# A nanobody against the strand face of GldH

An arginine stands on one strand of GldH, a gliding motility lipoprotein from Flavobacteriales, just ahead of a largely hydrophobic stretch of leucine, proline, isoleucine and phenylalanine. The starting nanobody was modelled against this surface.

Target sequence: MVQKNIENSLFLILLACALTLTSCDRSRVFESYREVGSAGWHMDSVMTFHWEPSGEHFRYDGFMALRVNAEYSYQNLYVFVDQKYPNGEGRRDTVNYRLAAPSGALLGKGAGAVKEFRLPIFIGGELPGDGEYSISLTHGMRDTQLVGIEDVGFRLALTSGDS

Starting nanobody: QVQLVESGGGLVQPGGSLRLSCVASGFTLDDYLMNWFRQAPGKEREFVAGVDFQNGITYYADSVKGRFTVSRDDAKNTVYLQMNSLKPEDTGVYYCKRLDLYDDSTLWGQGTQVTVSS

Predicted structure:
């Protein structure tokens, strides 16, 4: 009876873990983060991510992933986004993301002091050609050291057309 | 009930305009990426345009940029797609999609038909 109850509890725990793991995003192609040191995200610090899709051309969603703590003092974040394609061409965009509501409360996900963001960079983009792609993220705020950003990342996922 | 309902499709001549509506029920739009997709006969669904309600930024496929505009009406809990300078290539079923940016869950509407022909 005790052994059977332990086995049932372990099974339920494993099932619960499996249920949380089965919520894994099957459309994810790439996700990586760079830690920002305790001094903040320096304006000359470029966060660069590389990937190589293989095989066929698909449509993709790309996101800047951030972890932001309570020291962040702005409602917005300007980001320079530099994309480089395998053919050597690239593009540079400036994006102004809103990170806080008009009330001043940080948006994003999390119960604690750290909020997680997924900020769209491109949606439904077709990646031209095979080879190495890269994206580089730099903040465009006036601060030399941007305090309150803990991590900067890039996430690439397949654009699902399936129901 | 949580659902998305599209409307405003129809038959229009080339060069014409239509405005599609996507009404959300059972949730507010505030934390979602709301996208428009379309599907032509025999083809896969393709992204058209979207709005990230969290930060207000809009996105457009290259094929519709400058012709289509996404907008919102928070009082009506509605996302609009204004389609101008319509071409036969714009023909298809247009779907509204909600993407939860934080758990990646999605919700699709049932679609509305747009036909561009003379």
């Amino acid at each position: 009876m005790v052994q059977k109850n332990i086995e049932n509890s372990l099974f339920l725990i494993l099932l619960a873990c499996a249920l949380t793991l089965t919520s894994c995003d099957r459309s994810r192609v790439f996700e990586s983060y760079r830690e920002v040191g305790s001094a903040g995200w320096h304006m000359d610090s470029v966060m660069t991510f590389h990937w190589e899709p293989s095989g066929e051309h698909f449509r993709y969603d790309g996101f800047m992933a951030l972890r932001v703590n309570a020291e962040y003092s702005y409602q917005n974040l300007y980001v320079f986004v530099d994309q480089k394609y395998p053919n050597g061409e690239g593009r540079r965009d400036t994006v102004n993301y809103r990170l806080a509501a008009p009330s001043g409360a940080l948006l994003g996900k999390g119960a604690g002091a750290v909020k997680e963001f997924r900020l769209p960079i491109f949606i439904g983009g077709e990646l031209p050609g095979d080879g190495e792609y890269s994206i580089s993220l730099t903040h465009g705020m006036r601060d030399t050291q941007l305090v309150g950003i803990e991590d900067v990342g890039f996430r690439l996922a397949l654009t699902s057309g399936d129901s | 009930q949580v659902q998305l309902v599209e409307s405003g499709g129809g038959l229009v001549q080339p060069g014409g305009s239509l405005r599609l509506s996507c009404v959300a029920s059972g949730f507010t739009l505030d934390d979602y990426l709301m996208n428009w997709f379309r599907q032509a006969p025999g083809k896969e669904r393709e992204f058209v345009a979207g709005v990230d309600f969290q930060n207000g930024i809009t996105y457009y496929a290259d094929s519709v940029k400058g012709r289509f505009t996404v907008s919102r009406d928070d009082a009506k809990n509605t996302v609009y797609l204004q389609m101008n300078s319509l071409k036969p290539e714009d023909t298809g079923v247009y779907y509204c999609k909600r993407l939860d940016l934080y758990d990646d869950s999605t919700l699709w509407g049932q679609g509305t038909q747009v036909t561009v022909s003379s």

All structures and outcomes here were computational predictions, and none was measured at the bench. Numbering runs sequentially along each chain, not by an antibody scheme.

Initially, the binder's CDR3 met target Arg118 through the backbone of Leu101 and a salt bridge from Asp104. Binder Leu33, Phe47 and Tyr59 lay against target Ile123, while the framework reached the target's C-terminal tail. Each trial modified the working design, the best one up to that point.

## CDR3 and the Arg118 strand

In the first trial, Y102R + D104N was predicted to be severely damaging. Binder Tyr102 had rested on target Gly108 and Lys109, and the variant could not be placed with confidence. Adding a positive charge near that lysine while removing the acid paired with Arg118 may have suited this basic patch poorly.

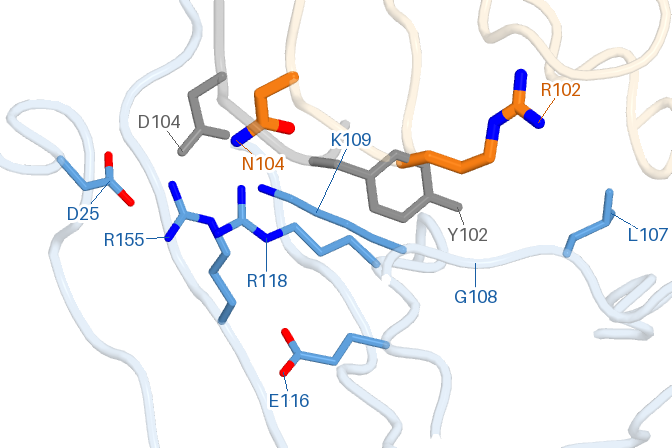
Y102R + D104N near target Lys109 and Arg118, with old side chains in gray, new ones in orange and target residues in blue. Dashes in these pictures mark polar contacts in a single prediction; some don't hold up in repeat predictions, and the text doesn't count them.

L101T + Y102M scored above the start and became the working design. Thr101 kept the backbone hydrogen bond to target Arg118 and added packing on Phe63. Met102 lay along target Lys109, Glu116, Phe117 and Arg118, making its own backbone bond to the arginine. A flexible methionine may follow this strand more closely than a ring, although the two substitutions were not separated.

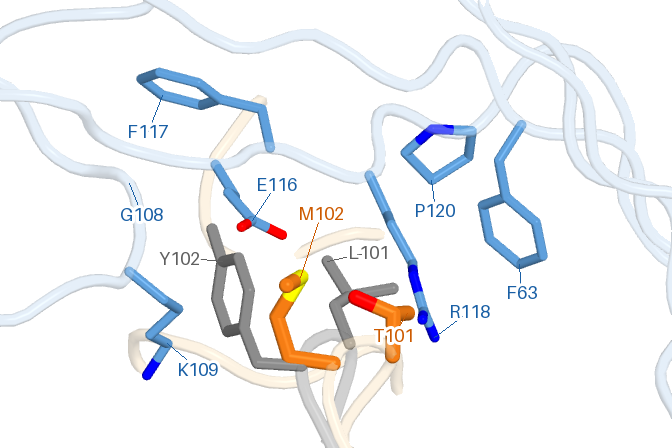
L101T + Y102M beside target Phe63, Lys109 and Glu116 to Arg118.

Predicted affinity was far lower with T101I + D104V. Ile101 retained the threonine's contacts, but Val104 exchanged salt bridges to target Arg26, Arg118 and Arg155 for mere packing on Asp25. CDR2 and framework contacts also disappeared. Losing the charge pairs with so little in return may have contributed.

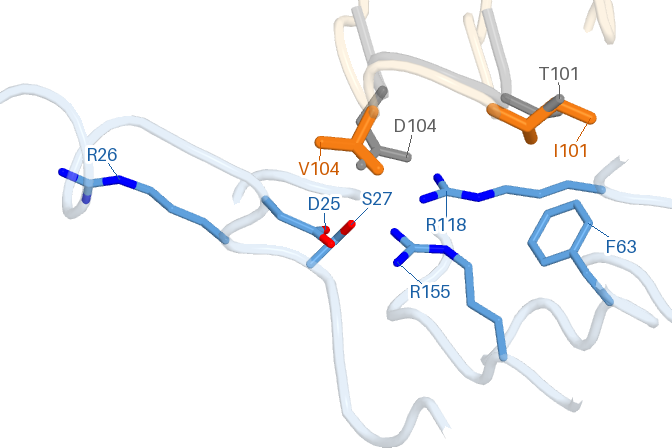
T101I + D104V among target Asp25, Arg26, Phe63, Arg118 and Arg155.

## CDR2, CDR3 and the surface around Pro120

F53G + N55Q was superior by the score and was carried forward. Neither phenylalanine nor glycine at binder position 53 touched the target steadily. Gln55, like the asparagine, lay on target Tyr97 and hydrogen-bonded to the Arg98 backbone. The contacts left this gain unexplained.

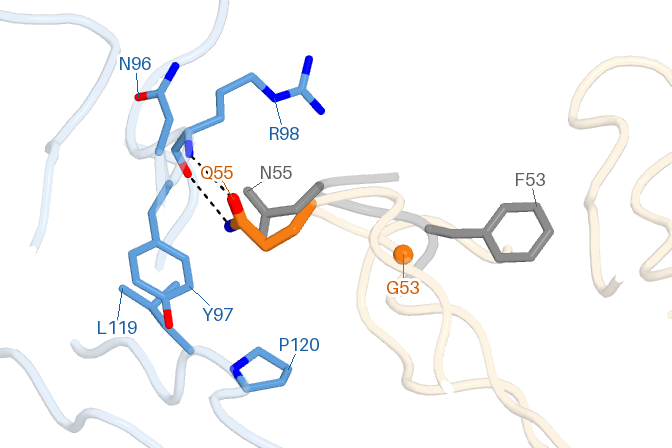
F53G + N55Q with target Tyr97, Arg98 and Pro120.

D52M + Y59I scored level with the working design and was not kept. Met52 met target Pro120 as the aspartate had, while the smaller Ile59 held Pro120 but gave up Phe122 and Ile123. The binder shifted, gaining a salt bridge from its Asp31 to target Lys109, among other contacts that may have offset the losses.

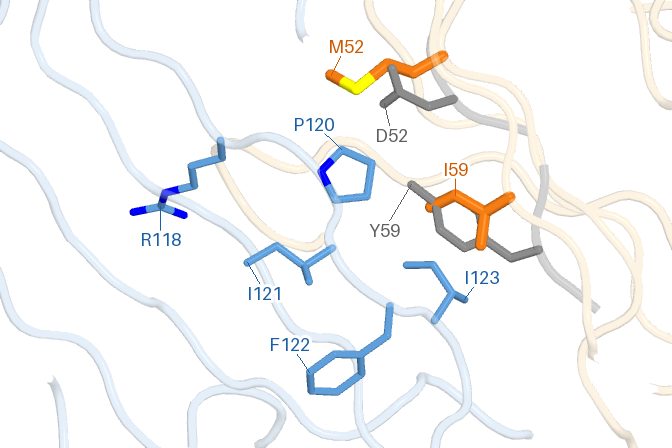
D52M + Y59I against target Pro120, Phe122 and Ile123.

T101Y was predicted to be tolerated, without displacing the working design. The ring extended packing from target Phe63 to Arg118 and Pro120, and the backbone bond survived. There seemed to be room for bulk here, but no reward for it.

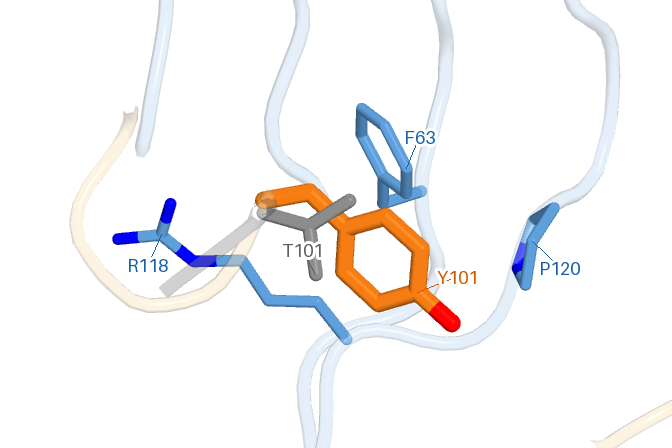
T101Y beside target Phe63, Arg118 and Pro120.

D52Y raised predicted affinity and joined the working design. The aspartate had touched only target Pro120, whereas the tyrosine covered Leu119 too. Binder Tyr59 gained target Ile121, and Thr101 and Met102 gained hydrogen bonds with Arg118, although Gln55 lost its bond to Arg98. An aromatic ring plausibly suited this nonpolar surface better than a carboxylate and helped seat its neighbours.

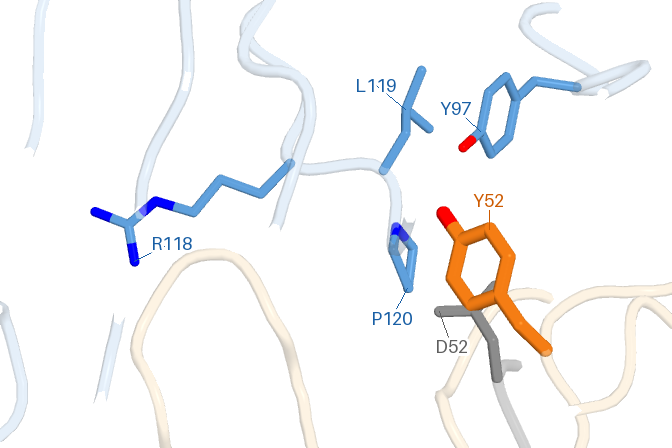
D52Y over target Leu119 and Pro120.

L33Y + T101V was markedly inferior by the score. Binder Leu33 had packed on target Ile123, and Thr101 had by now acquired a second hydrogen bond, to the Arg118 backbone. No reliable arrangement emerged for the variant. Crowding by the tyrosine or loss of the threonine hydroxyl could have been responsible.

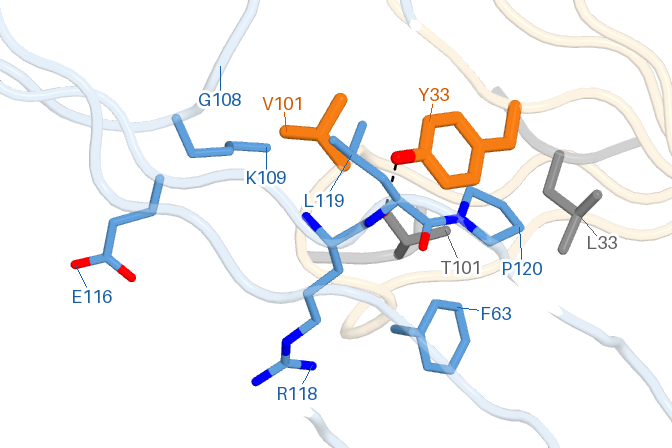
L33Y + T101V near target Phe63, Arg118 and Pro120.

## The rim at Arg98, Leu107 and Lys109

D31L left predicted affinity essentially unchanged and was set aside. In CDR1, the aspartate had only grazed target Leu107, and the leucine packed against it. The hydrophobic match was apparently too peripheral to matter.

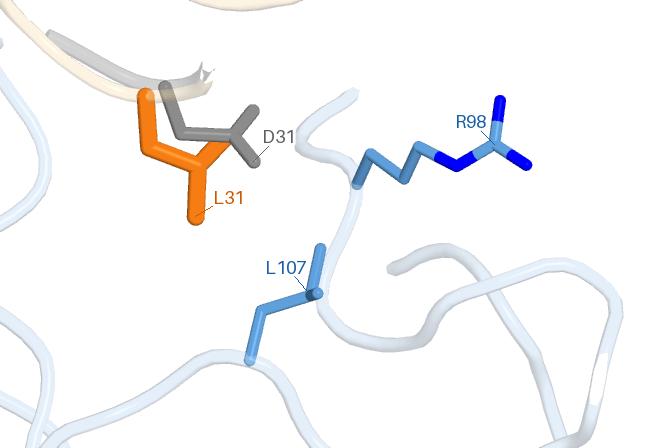
D31L beside target Leu107 and Arg98.

D31G + M102L also scored on a par with the working design, which stayed in place. Gly31 had no lasting contact, while Leu102 reproduced the methionine's packing and its backbone bond to target Arg118. Binder Asp103 picked up a salt bridge to target Lys109. Either aliphatic side chain seemed adequate at 102.

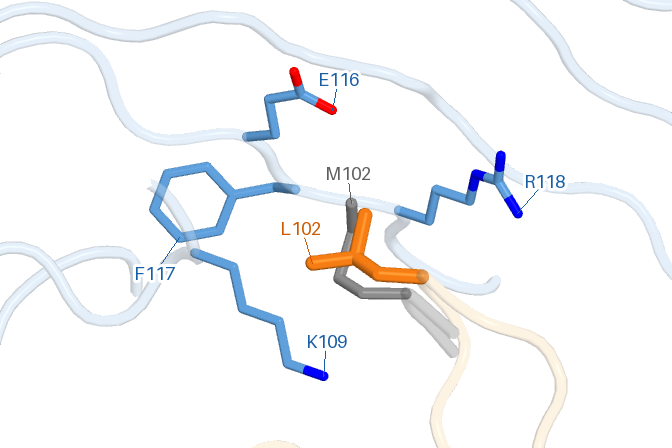
M102L along target Lys109, Glu116, Phe117 and Arg118.

Q54D was predicted to be neutral and was not adopted. This CDR2 glutamine had hydrogen-bonded to target Arg98, and the aspartate formed a salt bridge instead. At the rim, competition from water may have cancelled the benefit of pairing charges.

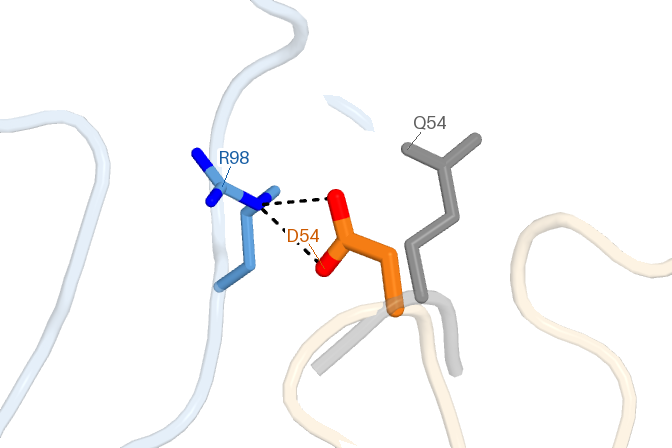
Q54D facing target Arg98.

## The Leu119 to Ile123 stretch and its surroundings

Y52R + K97Y scored far below the working design, and the model found no convincing placement. Binder Tyr52 had covered target Leu119 and Pro120, and binder Lys97, at the base of CDR3, had bonded to the backbone of target Ser160. Putting a cation on a nonpolar patch next to Arg118 and removing that link to the tail were both plausible causes.

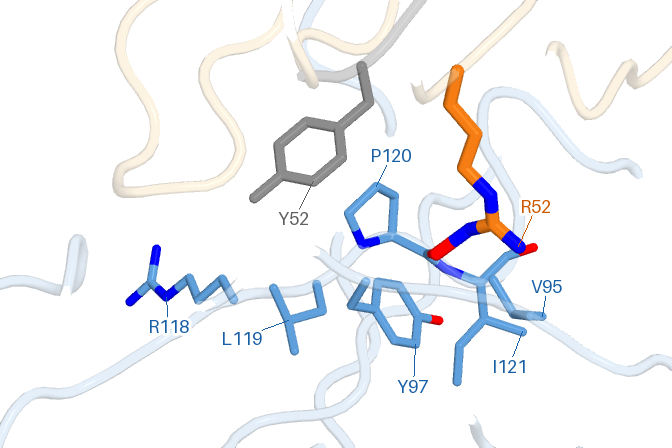
Y52R near target Arg118, Leu119 and Pro120.

With Y59I + D100Y, predicted affinity fell steeply. Binder Tyr59 had spanned target Pro120 to Ile123 and bonded to the proline's backbone; isoleucine kept only the Pro120 packing. Tyr100 scarcely reached target Lys109, which Asp100 had held in a salt bridge, and framework contacts with the tail were lost. Since Y59I had been tolerated alongside D52M, the lost salt bridge or the different context may have mattered.

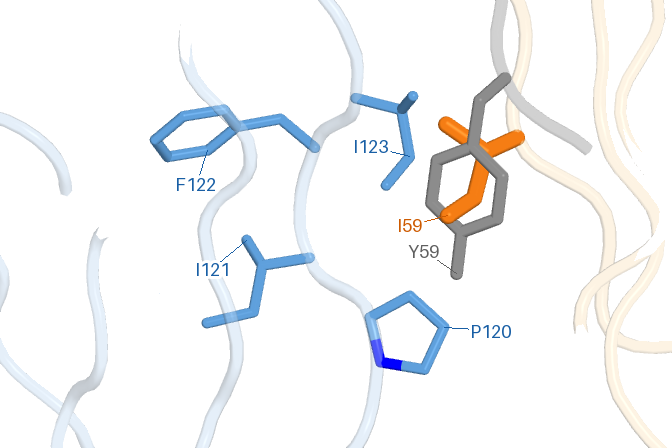
Y59I against target Pro120 to Ile123.

Q54V + M102L was neither superior nor inferior by the score and was dropped. Val54 replaced the hydrogen bond to target Arg98 with packing, while binder Gln55 regained its bond to that residue's backbone. Leu102 missed target Glu116 but otherwise stood in for methionine. Position 54 thus seemed indifferent to polarity.

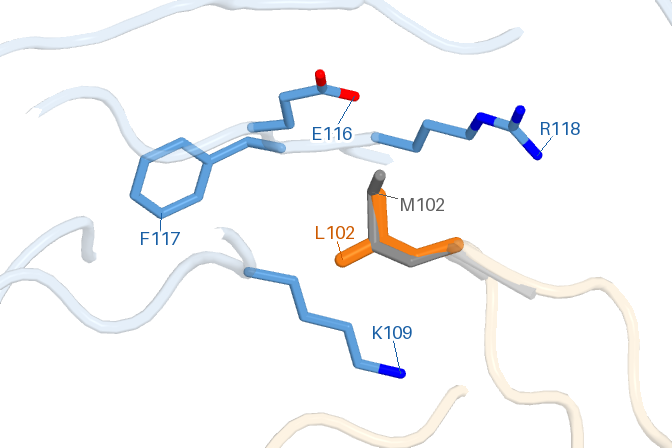
M102L beside target Lys109 and Glu116 to Arg118.

Y59F + D104Y was predicted to be tolerated, leaving the working design as it was. Phe59 lost the hydrogen bond but preserved the packing from target Pro120 to Ile123. Tyr104 surrendered the salt bridges to target Arg118 and Arg155, yet escaped the like charge of Asp25, packed on Ser27, Phe63 and Ala157, and bonded to Asp61. The salt bridges were therefore replaceable, perhaps because tyrosine offered more in exchange than valine had.

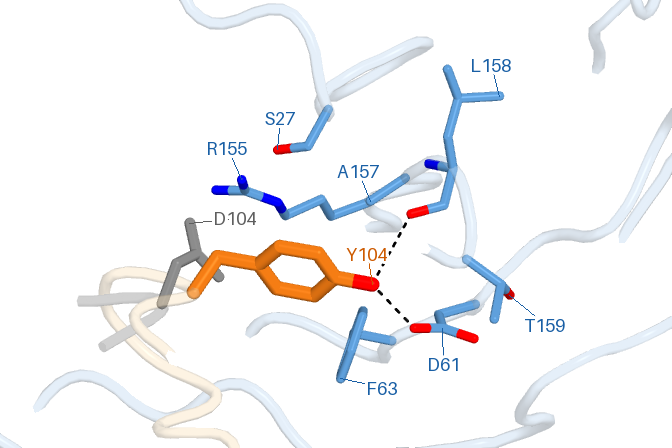
D104Y among target Ser27, Asp61, Phe63 and Ala157.

Y59W gave about the same predicted affinity and was not retained. The indole covered the same target stretch as the tyrosine, bonding to the backbone of Ile121 instead of Pro120, while binder Tyr52 slipped off target Leu119. Aromatic coverage appeared more important than any particular hydrogen bond.

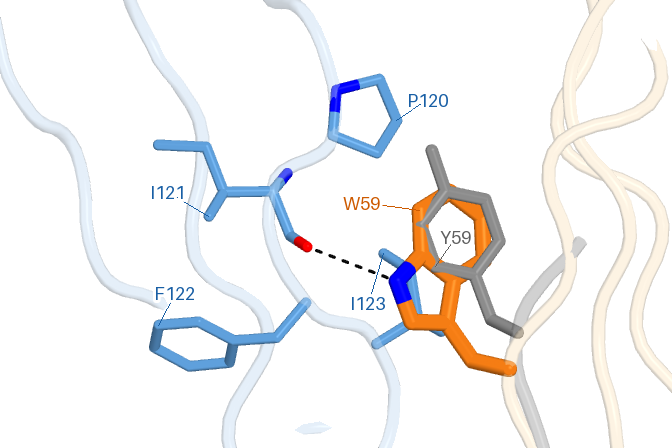
Y59W across target Pro120 to Ile123.

L33Y + Y59K was predicted to be strongly damaging. Tyr33 left target Ile123 for Phe63, Arg118 and Pro120, and binder Thr101 lost its bond to the Arg118 backbone. Lys59 held only target Ile121, by packing and a backbone bond. A charged chain probably covered this stretch poorly, and the ring at 33 may have intruded on CDR3, but neither was tested alone.

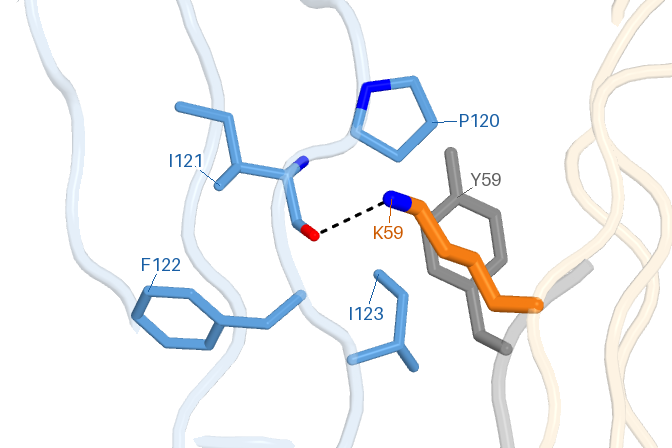
Y59K beside target Pro120 to Ile123.

## What the GldH surface favors

The best design overall carried D52Y + F53G + N55Q + L101T + Y102M. It scored far above the start, and its interface was predicted with confidence.

Final nanobody: QVQLVESGGGLVQPGGSLRLSCVASGFTLDDYLMNWFRQAPGKEREFVAGVYGQQGITYYADSVKGRFTVSRDDAKNTVYLQMNSLKPEDTGVYYCKRLDTMDDSTLWGQGTQVTVSS

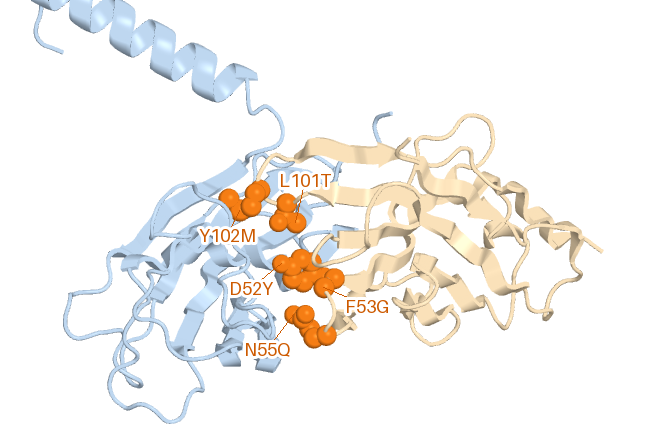
The final complex, with the target pale blue, the binder pale orange and side chains that differ from the start as orange spheres.

The predictions favored a binder that hydrogen-bonds to target Arg118 through the CDR3 backbone and covers Leu119 to Ile123 with nonpolar side chains. On the binder, that meant threonine at 101 (tyrosine was tolerated), methionine or leucine at 102, tyrosine at 52, an aromatic ring at 59 and leucine at 33. Asp100 and Asp104 complemented the target's basic residues, though tyrosine could serve at 104. Binder Phe37, Arg45, Lys97 and Trp108 held the target's tail, while positions 31 and 54 accepted varied chemistry.

The predictions argued against positive charges at binder positions 52, 59 and 102, tyrosine at 33, 97 or 100, isoleucine or valine at 101, and asparagine or valine at 104. Each of these appeared only in paired substitutions, so they remain cautions whose individual costs are unknown.